The target was a virulence factor domain-containing protein from a Chloroflexota bacterium, and the chain studied may represent a single domain of it.

Target sequence: MATLTVIWWRDIPAQVLARDGRRASKVVLHPRFQVAIDKAASRAGKRAYNDYIEEWRKVARACGDDLEAEVTAESERLEAEYDKHRLAELIQSGGVADGPALPPAHDETPRPRSNGRANGPAADAAEGTPA

The starting design was a helical minibinder of 68 residues: SAAEVAKDLKNIEFFGYRVLRMARNGDKEAERVYKKAMRLVKKRKYREAVEILDAAWDAALDKKDANQ

Folding the sequences together gives this model.
């Protein structure tokens, strides 16, 4: 039985894979999804790696035997469903579908610059800008 | 083909970013994998770079689930 898995950070999708025994096919979604995930993680206070990694989840279902066709179809469906406006809503809620808008992370008092990159600029924290 | 190379480069960016975050968090195996992947990119072995970066990311997700 072939299985299709979508990999999500909270309710923002990032990757689709299908597997049938030793066979597998994988597709990554458009870079805008990683941008949205990073922004949602910042909004939700999940920037530290251990907090961030805990929110990744896999959602699986049975699929047909043509693994490449299955991942292509699902990736295209997700890219169409999660347009710019949908991703903006998810960013504001910290990645929770239908969740309340959260205050921006930048409303907090600035933190001291003692986070392990001595003498660096205040922006030396590893965060936020996707590749 | 050019389309296949473009897809491989997109995947390198995707998985590379994730593996680099692991390395910056002190994961020494992720650092080793990232450096190897960048050497493969210089040799234009893009698919091979994708494979090792993808495997490192998959392992990180499995490790997280095992520690629940």
């Amino acid at each position: 039985m072939a299985t299709l898995t979508v990999i999500w950070w909270r309710d923002i999708p990032a990757q689709v894979l299908a597997r049938d025994g030793r066979r597998a096919s994988k597709v990554v979604l458009h870079p805008r999804f990683q941008v949205a995930i990073d922004k949602a993680a910042s909004r939700a206070g999940k920037r530290a790696y251990n907090d961030y990694i805990e929110e990744w989840r896999k959602v699986a279902r049975a699929c047909g035997d043509d693994l490449e066709a299955e991942v292509t179809a699902e990736s295209e469906r997700l890219e169409a469903e999660y347009d710019k406006h949908r991703l903006a809503e998810l960013i504001q809620s910290g990645g929770v579908a239908d969740g309340p808008a959260l205050p921006p992370a930048h409303d907090e008092t600035p933190r001291p610059r003692s986070n392990g990159r001595a003498n660096g600029p205040a922006a030396d924290a590893a965060e936020g800008t996707p590749a | 083909s050019a389309a296949e190379v473009a897809k491989d480069l997109k995947n390198i960016e995707f998985f590379g970013y994730r593996v680099l975050r692991m390395a910056r968090n002190g994961d020494k195996e992720a650092e080793r994998v990232y450096k190897k992947a960048m050497r493969l990119v210089k040799k234009r072995k893009y698919r091979e770079a994708v494979e090792i970066l993808d495997a490192a990311w998959d392992a990180a997700l499995d490790k997280k689930d095992a520690n629940q």

The site on the target combined strands and helices. The strands supplied A14, Q15, K26, V28 and W56, and the helices Q34, D38, Y49, Y52 and I53, so that polar and charged groups lay among aliphatic and aromatic ones. Every structure and effect reported here rests on computational prediction, and none was measured. Each mutant was made from the best design so far, called the baseline, and compared with it.

N25→F, in the binder's first helix, gave a poorer predicted binder. Neither the starting design nor this mutant could be placed on the target with confidence, so no contacts were available to explain why an aromatic ring did worse than the small amide. N25 was retained.

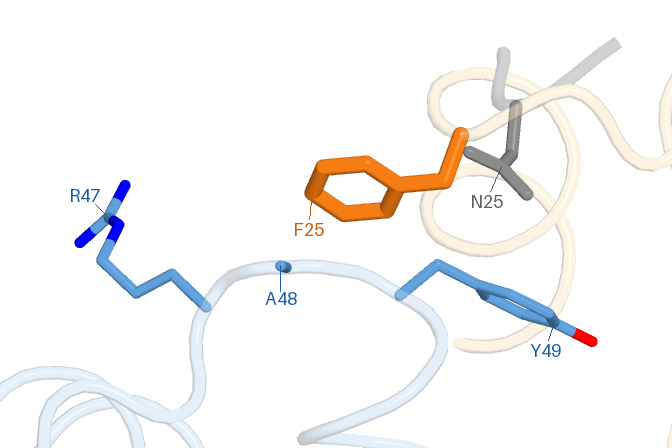
The binder's N25→F mutation is shown with the old side chain in gray, the new one in orange, and target residues R47, A48 and Y49 in blue. Dashes in these pictures mark polar contacts in a single prediction; the text counts only contacts that most of the models share.

E13→K left predicted binding essentially unchanged. The mutation reversed a charge on the first helix, but the binder's position on the target remained uncertain, and the starting design stayed as the baseline.

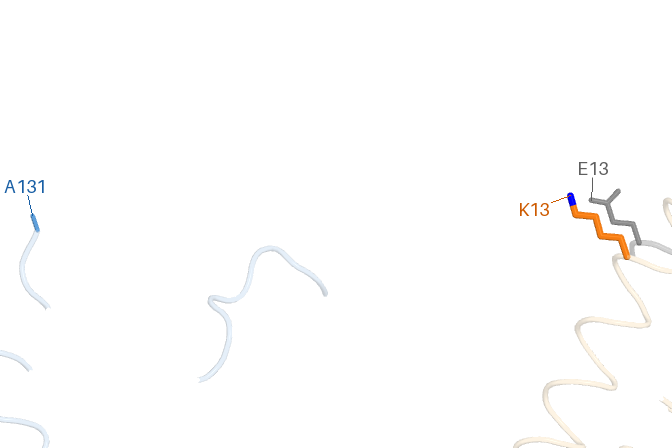
E13→K on the binder is shown with target residue A131.

F14→N was predicted to weaken binding. It exchanged a large nonpolar ring on the first helix for a short polar group. A loss of hydrophobic surface was a plausible cause, although there was no reliable complex in which to check it.

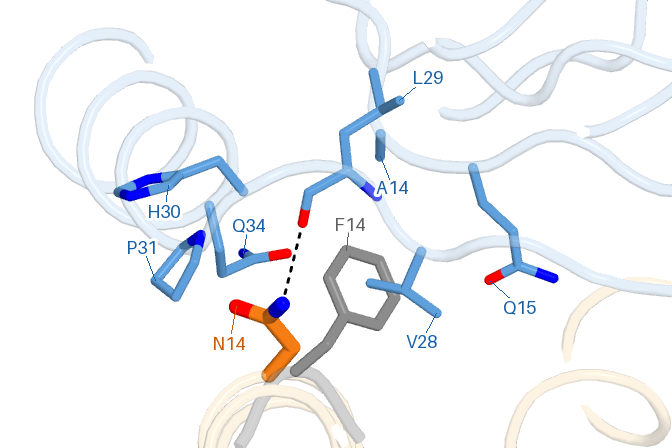
The binder's F14→N mutation is shown with target residues including A14, Q15, V28 and Q34.

The F15→T mutant was expected to be a weaker binder as well. Threonine is small, branches close to the backbone and suits a helix less well than phenylalanine. Any of these properties might have mattered, but the binding arrangement was still unresolved.

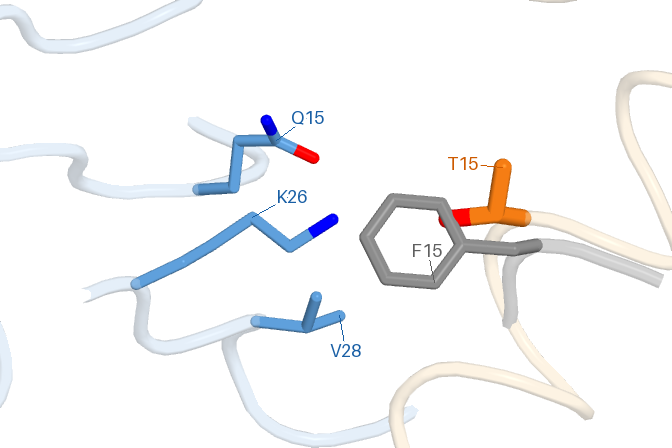
F15→T on the binder is shown with target residues Q15, K26 and V28.

F14→Y + K35→N produced a better predicted binder and became the baseline. The binder now took up a defined position, with its Y14 lying against A14, Q15 and V28 on the target's strands. Its N35, in the second helix, made no consistent contact with the target. Tyrosine keeps the ring of phenylalanine and adds a hydroxyl, a reasonable match for a patch that mixes small nonpolar side chains with an amide. Location made Y14 the likelier contributor, but the two mutations were not separated, and both were carried forward.

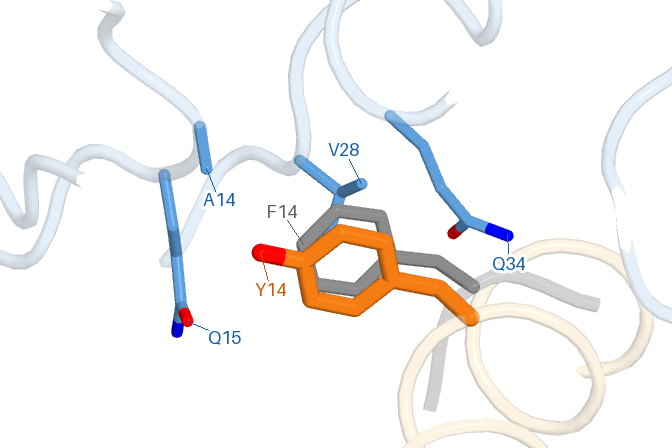
The binder's F14→Y mutation is shown with target residues A14, Q15, V28 and Q34.

W57→V was predicted to weaken binding greatly. In the baseline, W57 extended from the binder's third helix to rest against target I53 and W56. With valine there, the complex lost its defined arrangement. The short side chain probably could not replace the broad indole surface that had met these hydrophobic residues.

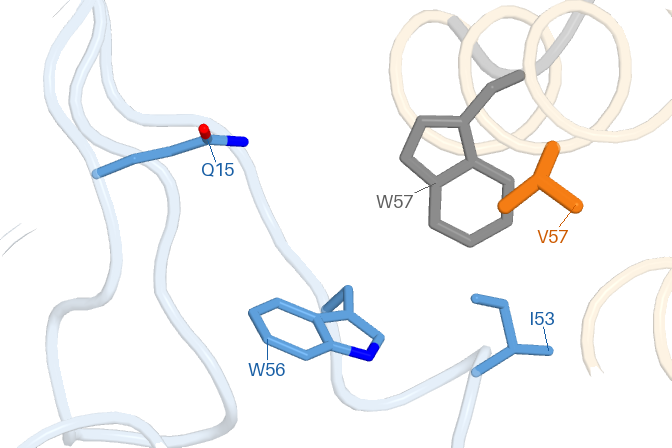
W57→V on the binder is shown with target residues Q15, I53 and W56.

R18→Y + K64→H made a much poorer predicted binder. R18, on the binder's first helix, had formed a hydrogen bond to target Q34 and lain against target W56. K64, on its third helix, had run alongside target I53, E54 and W56 and donated a hydrogen bond to the backbone of that tryptophan. The mutant had no dependable placement. Two long, flexible cations had given way to stiffer rings, and the damage could have come from either or both.

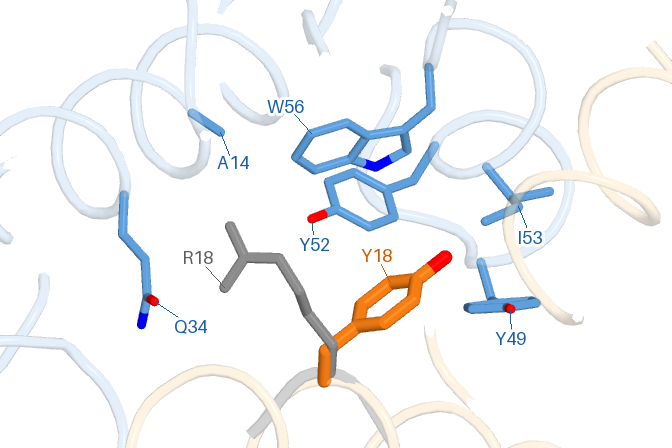
The binder's R18→Y mutation is overlaid on the baseline complex, with target residues including Q34, Y52 and W56.

The N11→W + E13→R mutant was expected to be a weaker binder. Both positions lay on the first helix at the margin of the interface, where N11 only grazed target V28 and E13 had no regular partner. After the change, the binder could not be positioned reliably. The sparse original contacts did not explain the loss, and the effects of added bulk and reversed charge could not be told apart.

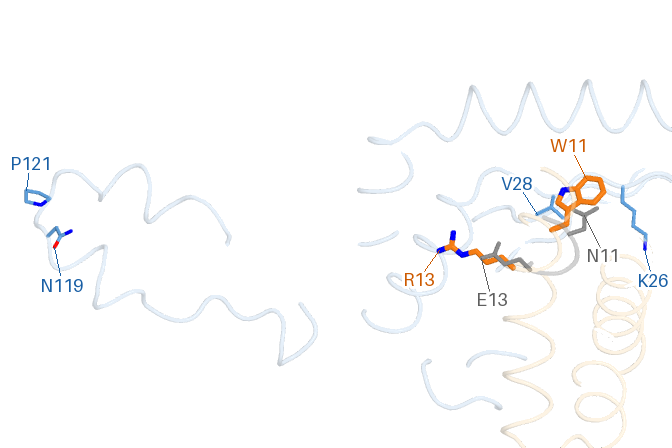
N11→W + E13→R on the binder is shown with target residues K26, V28, N119 and P121.

F15→D + M22→H was predicted to weaken binding severely. Binder F15 had covered target Q15 and V28, while M22, two turns farther along the first helix, had leaned on target Y49. No well-defined complex remained. Both mutations put polar groups where nonpolar ones had met the target, and a carboxylate is especially costly to withdraw from water, but the share due to each was unknown.

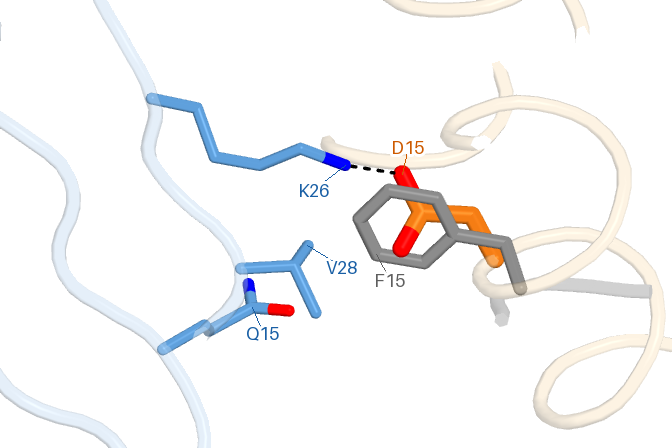
The binder's F15→D mutation is shown with target residues Q15, K26 and V28.

F15→I gave a poorer predicted binder. The phenyl ring that had lain over target Q15 and V28 was replaced by a branched aliphatic group, and the binder's placement became uncertain. Since isoleucine is also strongly nonpolar, hydrophobicity alone appeared insufficient. Together with the threonine result, this suggested that the position needed the reach or flat face of a ring, or tolerated branching near the backbone badly.

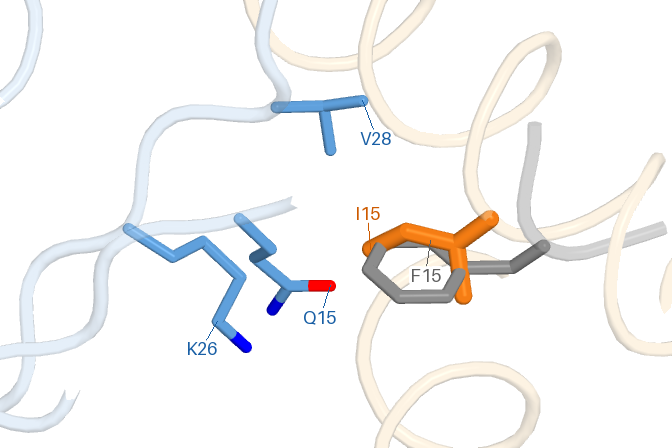
F15→I on the binder is shown with target residues Q15, K26 and V28.

With W57→Y, the design was expected to be a far weaker binder. Tyrosine preserved aromatic character at the position facing target I53 and W56, yet a defined complex was lost, as it had been with valine. The size and shape of tryptophan's fused rings therefore seemed to matter more than aromaticity as such.

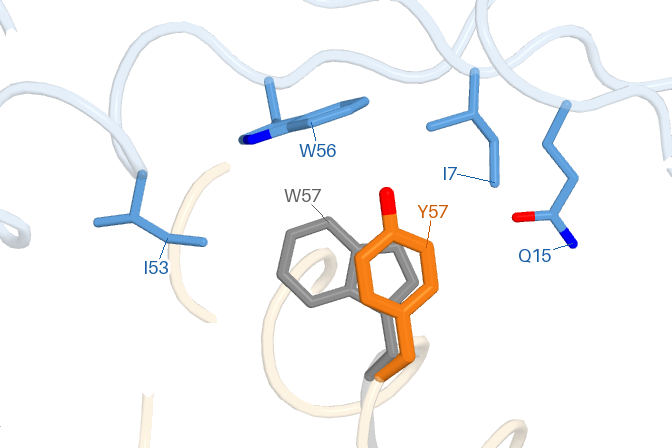
The binder's W57→Y mutation is overlaid on the baseline complex, with target residues I7, Q15, I53 and W56.

M22→L yielded a much poorer predicted binder. Methionine had rested on target Y49, whereas the leucine mutant could not be placed with any assurance. The two side chains are similar in size, but methionine is unbranched and flexible, and its polarizable sulfur interacts well with aromatic rings. Those features may have allowed a fit against the tyrosine that leucine could not reproduce.

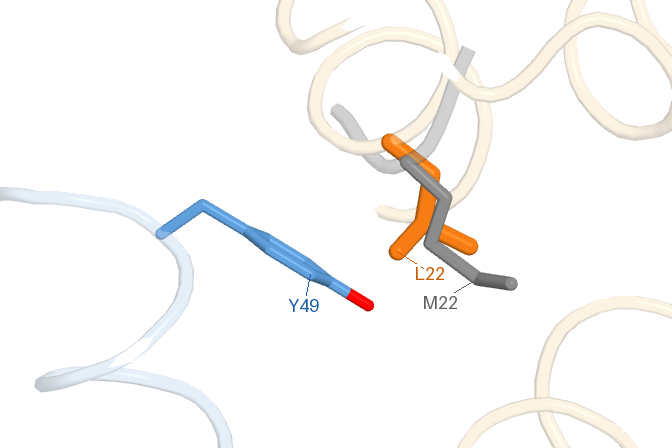
M22→L on the binder is shown with target residue Y49.

F15→Y was predicted to strengthen binding greatly, and this mutant became the baseline. The ring stayed against target V28, and the nonpolar contact with target Q15 became a hydrogen bond. The binder's third helix adjusted too: W57 gained a hydrogen bond to target Q15, and D58 switched its salt bridge from target K58 to target K26. Tyrosine apparently kept the useful shape of phenylalanine while offering a polar partner to the glutamine amide.

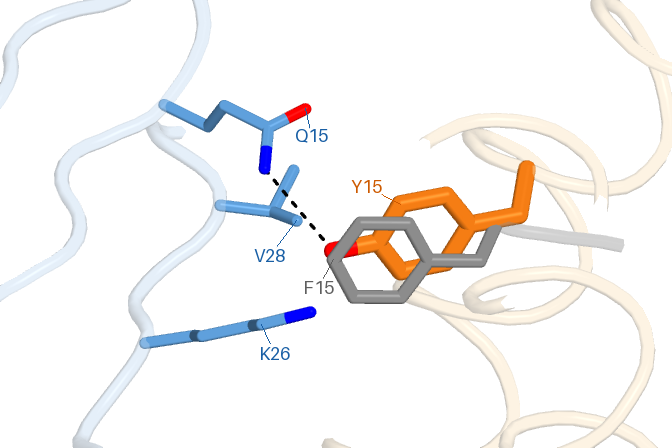
The binder's F15→Y mutation is shown with target residues Q15, K26 and V28.

The Y15→H mutant was expected to be a much weaker binder. Where tyrosine had bonded to target Q15 and covered target V28, histidine left the binder without a trustworthy position. Histidine is aromatic and can form hydrogen bonds, but it is shorter and more polar, and probably could not serve both target residues at once.

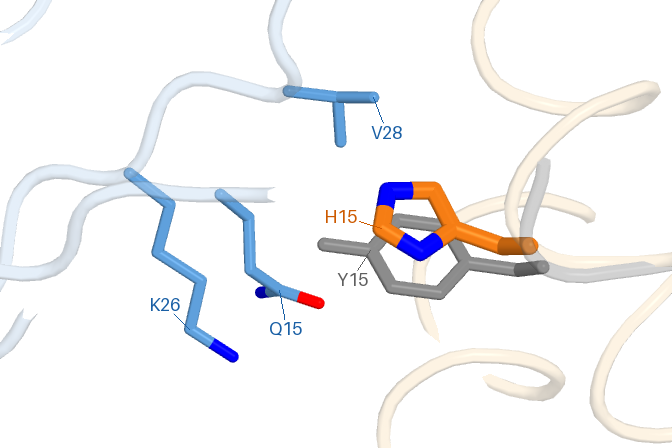
Y15→H on the binder is overlaid on the baseline complex, with target residues Q15, K26 and V28.

Y14→F + Q68→K was predicted to weaken binding sharply. In this baseline, binder Y14 lay against target A14, Q15 and V28 and also formed a hydrogen bond to Q15. Phenylalanine still touched Q15 and V28, but lost that bond and the contact with A14. At the binder's C-terminus, K68 only brushed target E54, where Q68 had made no lasting contact. The whole binder shifted, bringing its Y17 against target Q34 and parting its D54 from target K26. The missing hydroxyl was an attractive explanation, though a contribution from K68 could not be excluded.

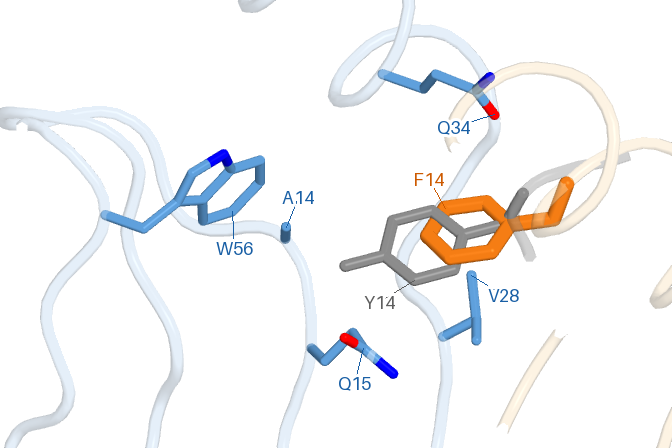
The binder's Y14→F mutation is shown with target residues A14, Q15, V28, Q34 and W56.

R18→N gave a far better predicted binder and was adopted as the baseline. Arginine had bonded to target Q34 and lain against target W56, whereas asparagine formed hydrogen bonds to both Q34 and Y52 of the target. Nearby, binder Y14 now reached target W56, and binder Y17 settled against target Q34 and gained a hydrogen bond to target D38. The bond from binder W57 to target Q15 disappeared, as did the contact between binder L61 and target K58. The compact amide may have let the first helix seat more closely, outweighing these losses on the third.

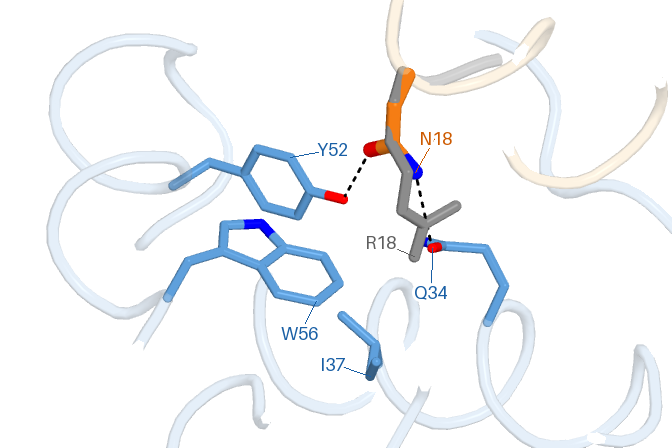
R18→N on the binder is shown with target residues Q34, I37, Y52 and W56.

After R21→G, the design was expected to be a far weaker binder. The arginine, on the first helix, had stretched along target Y49 and Y52 and formed a hydrogen bond to the backbone of target R47. Glycine kept only a glancing contact with Y49, the binder moved, and a hydrogen bond between its Q68 and target E54 was lost. Removal of the long side chain probably accounted for much of the effect, and glycine may also have loosened the helix. R21 was retained.

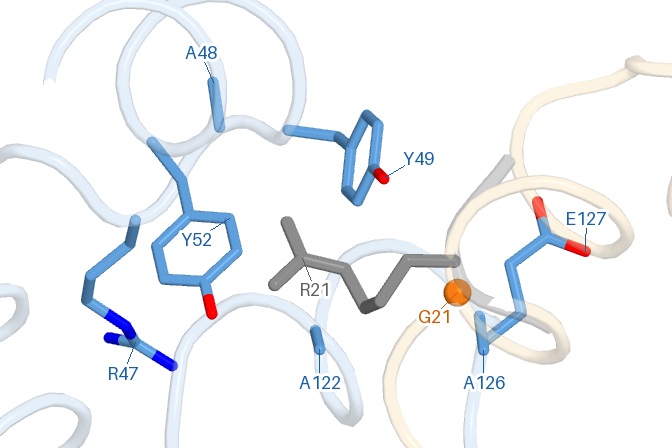
The binder's R21→G mutation is shown with target residues including R47, A48, Y49 and Y52.

The best design overall carried F14→Y + F15→Y + R18→N + K35→N. It was a far better predicted binder than the starting design, and its interface was modelled with confidence.

Final sequence: SAAEVAKDLKNIEYYGYNVLRMARNGDKEAERVYNKAMRLVKKRKYREAVEILDAAWDAALDKKDANQ

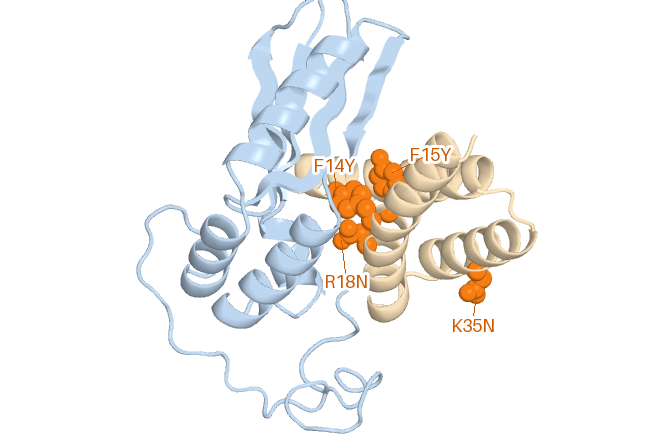
The whole final complex is shown with the target in pale blue, the binder in pale orange, and the side chains that differ from the start as orange spheres.

Taken together, the predictions favored a binder that presented its first and third helices to the target. On the first, they favored tyrosines at positions 14 and 15, able to cover target V28 while hydrogen bonding to target Q15, with the cleaner evidence at position 15. At position 18, a short amide bridging target Q34 and Y52 was preferred to arginine. Farther along, the favored side chains were an arginine at 21, spanning target Y49 and Y52 to reach the R47 backbone, and a methionine at 22 against Y49.

On the third helix, the predictions favored tryptophan at position 57, facing target I53 and W56. Around it, binder L61 met target I7 and W56, binder K64 bonded to the target's W56 backbone, and binder D54, D58 and D62 formed salt bridges with target K26 or K58. These supporting contacts, like those of binder Y17, were not tested individually. The changes to avoid were smaller or branched replacements at position 15, smaller side chains at 57, and removal of the side chain at 21. Even seemingly conservative exchanges, such as leucine for M22 or tyrosine for W57, were predicted to weaken binding greatly.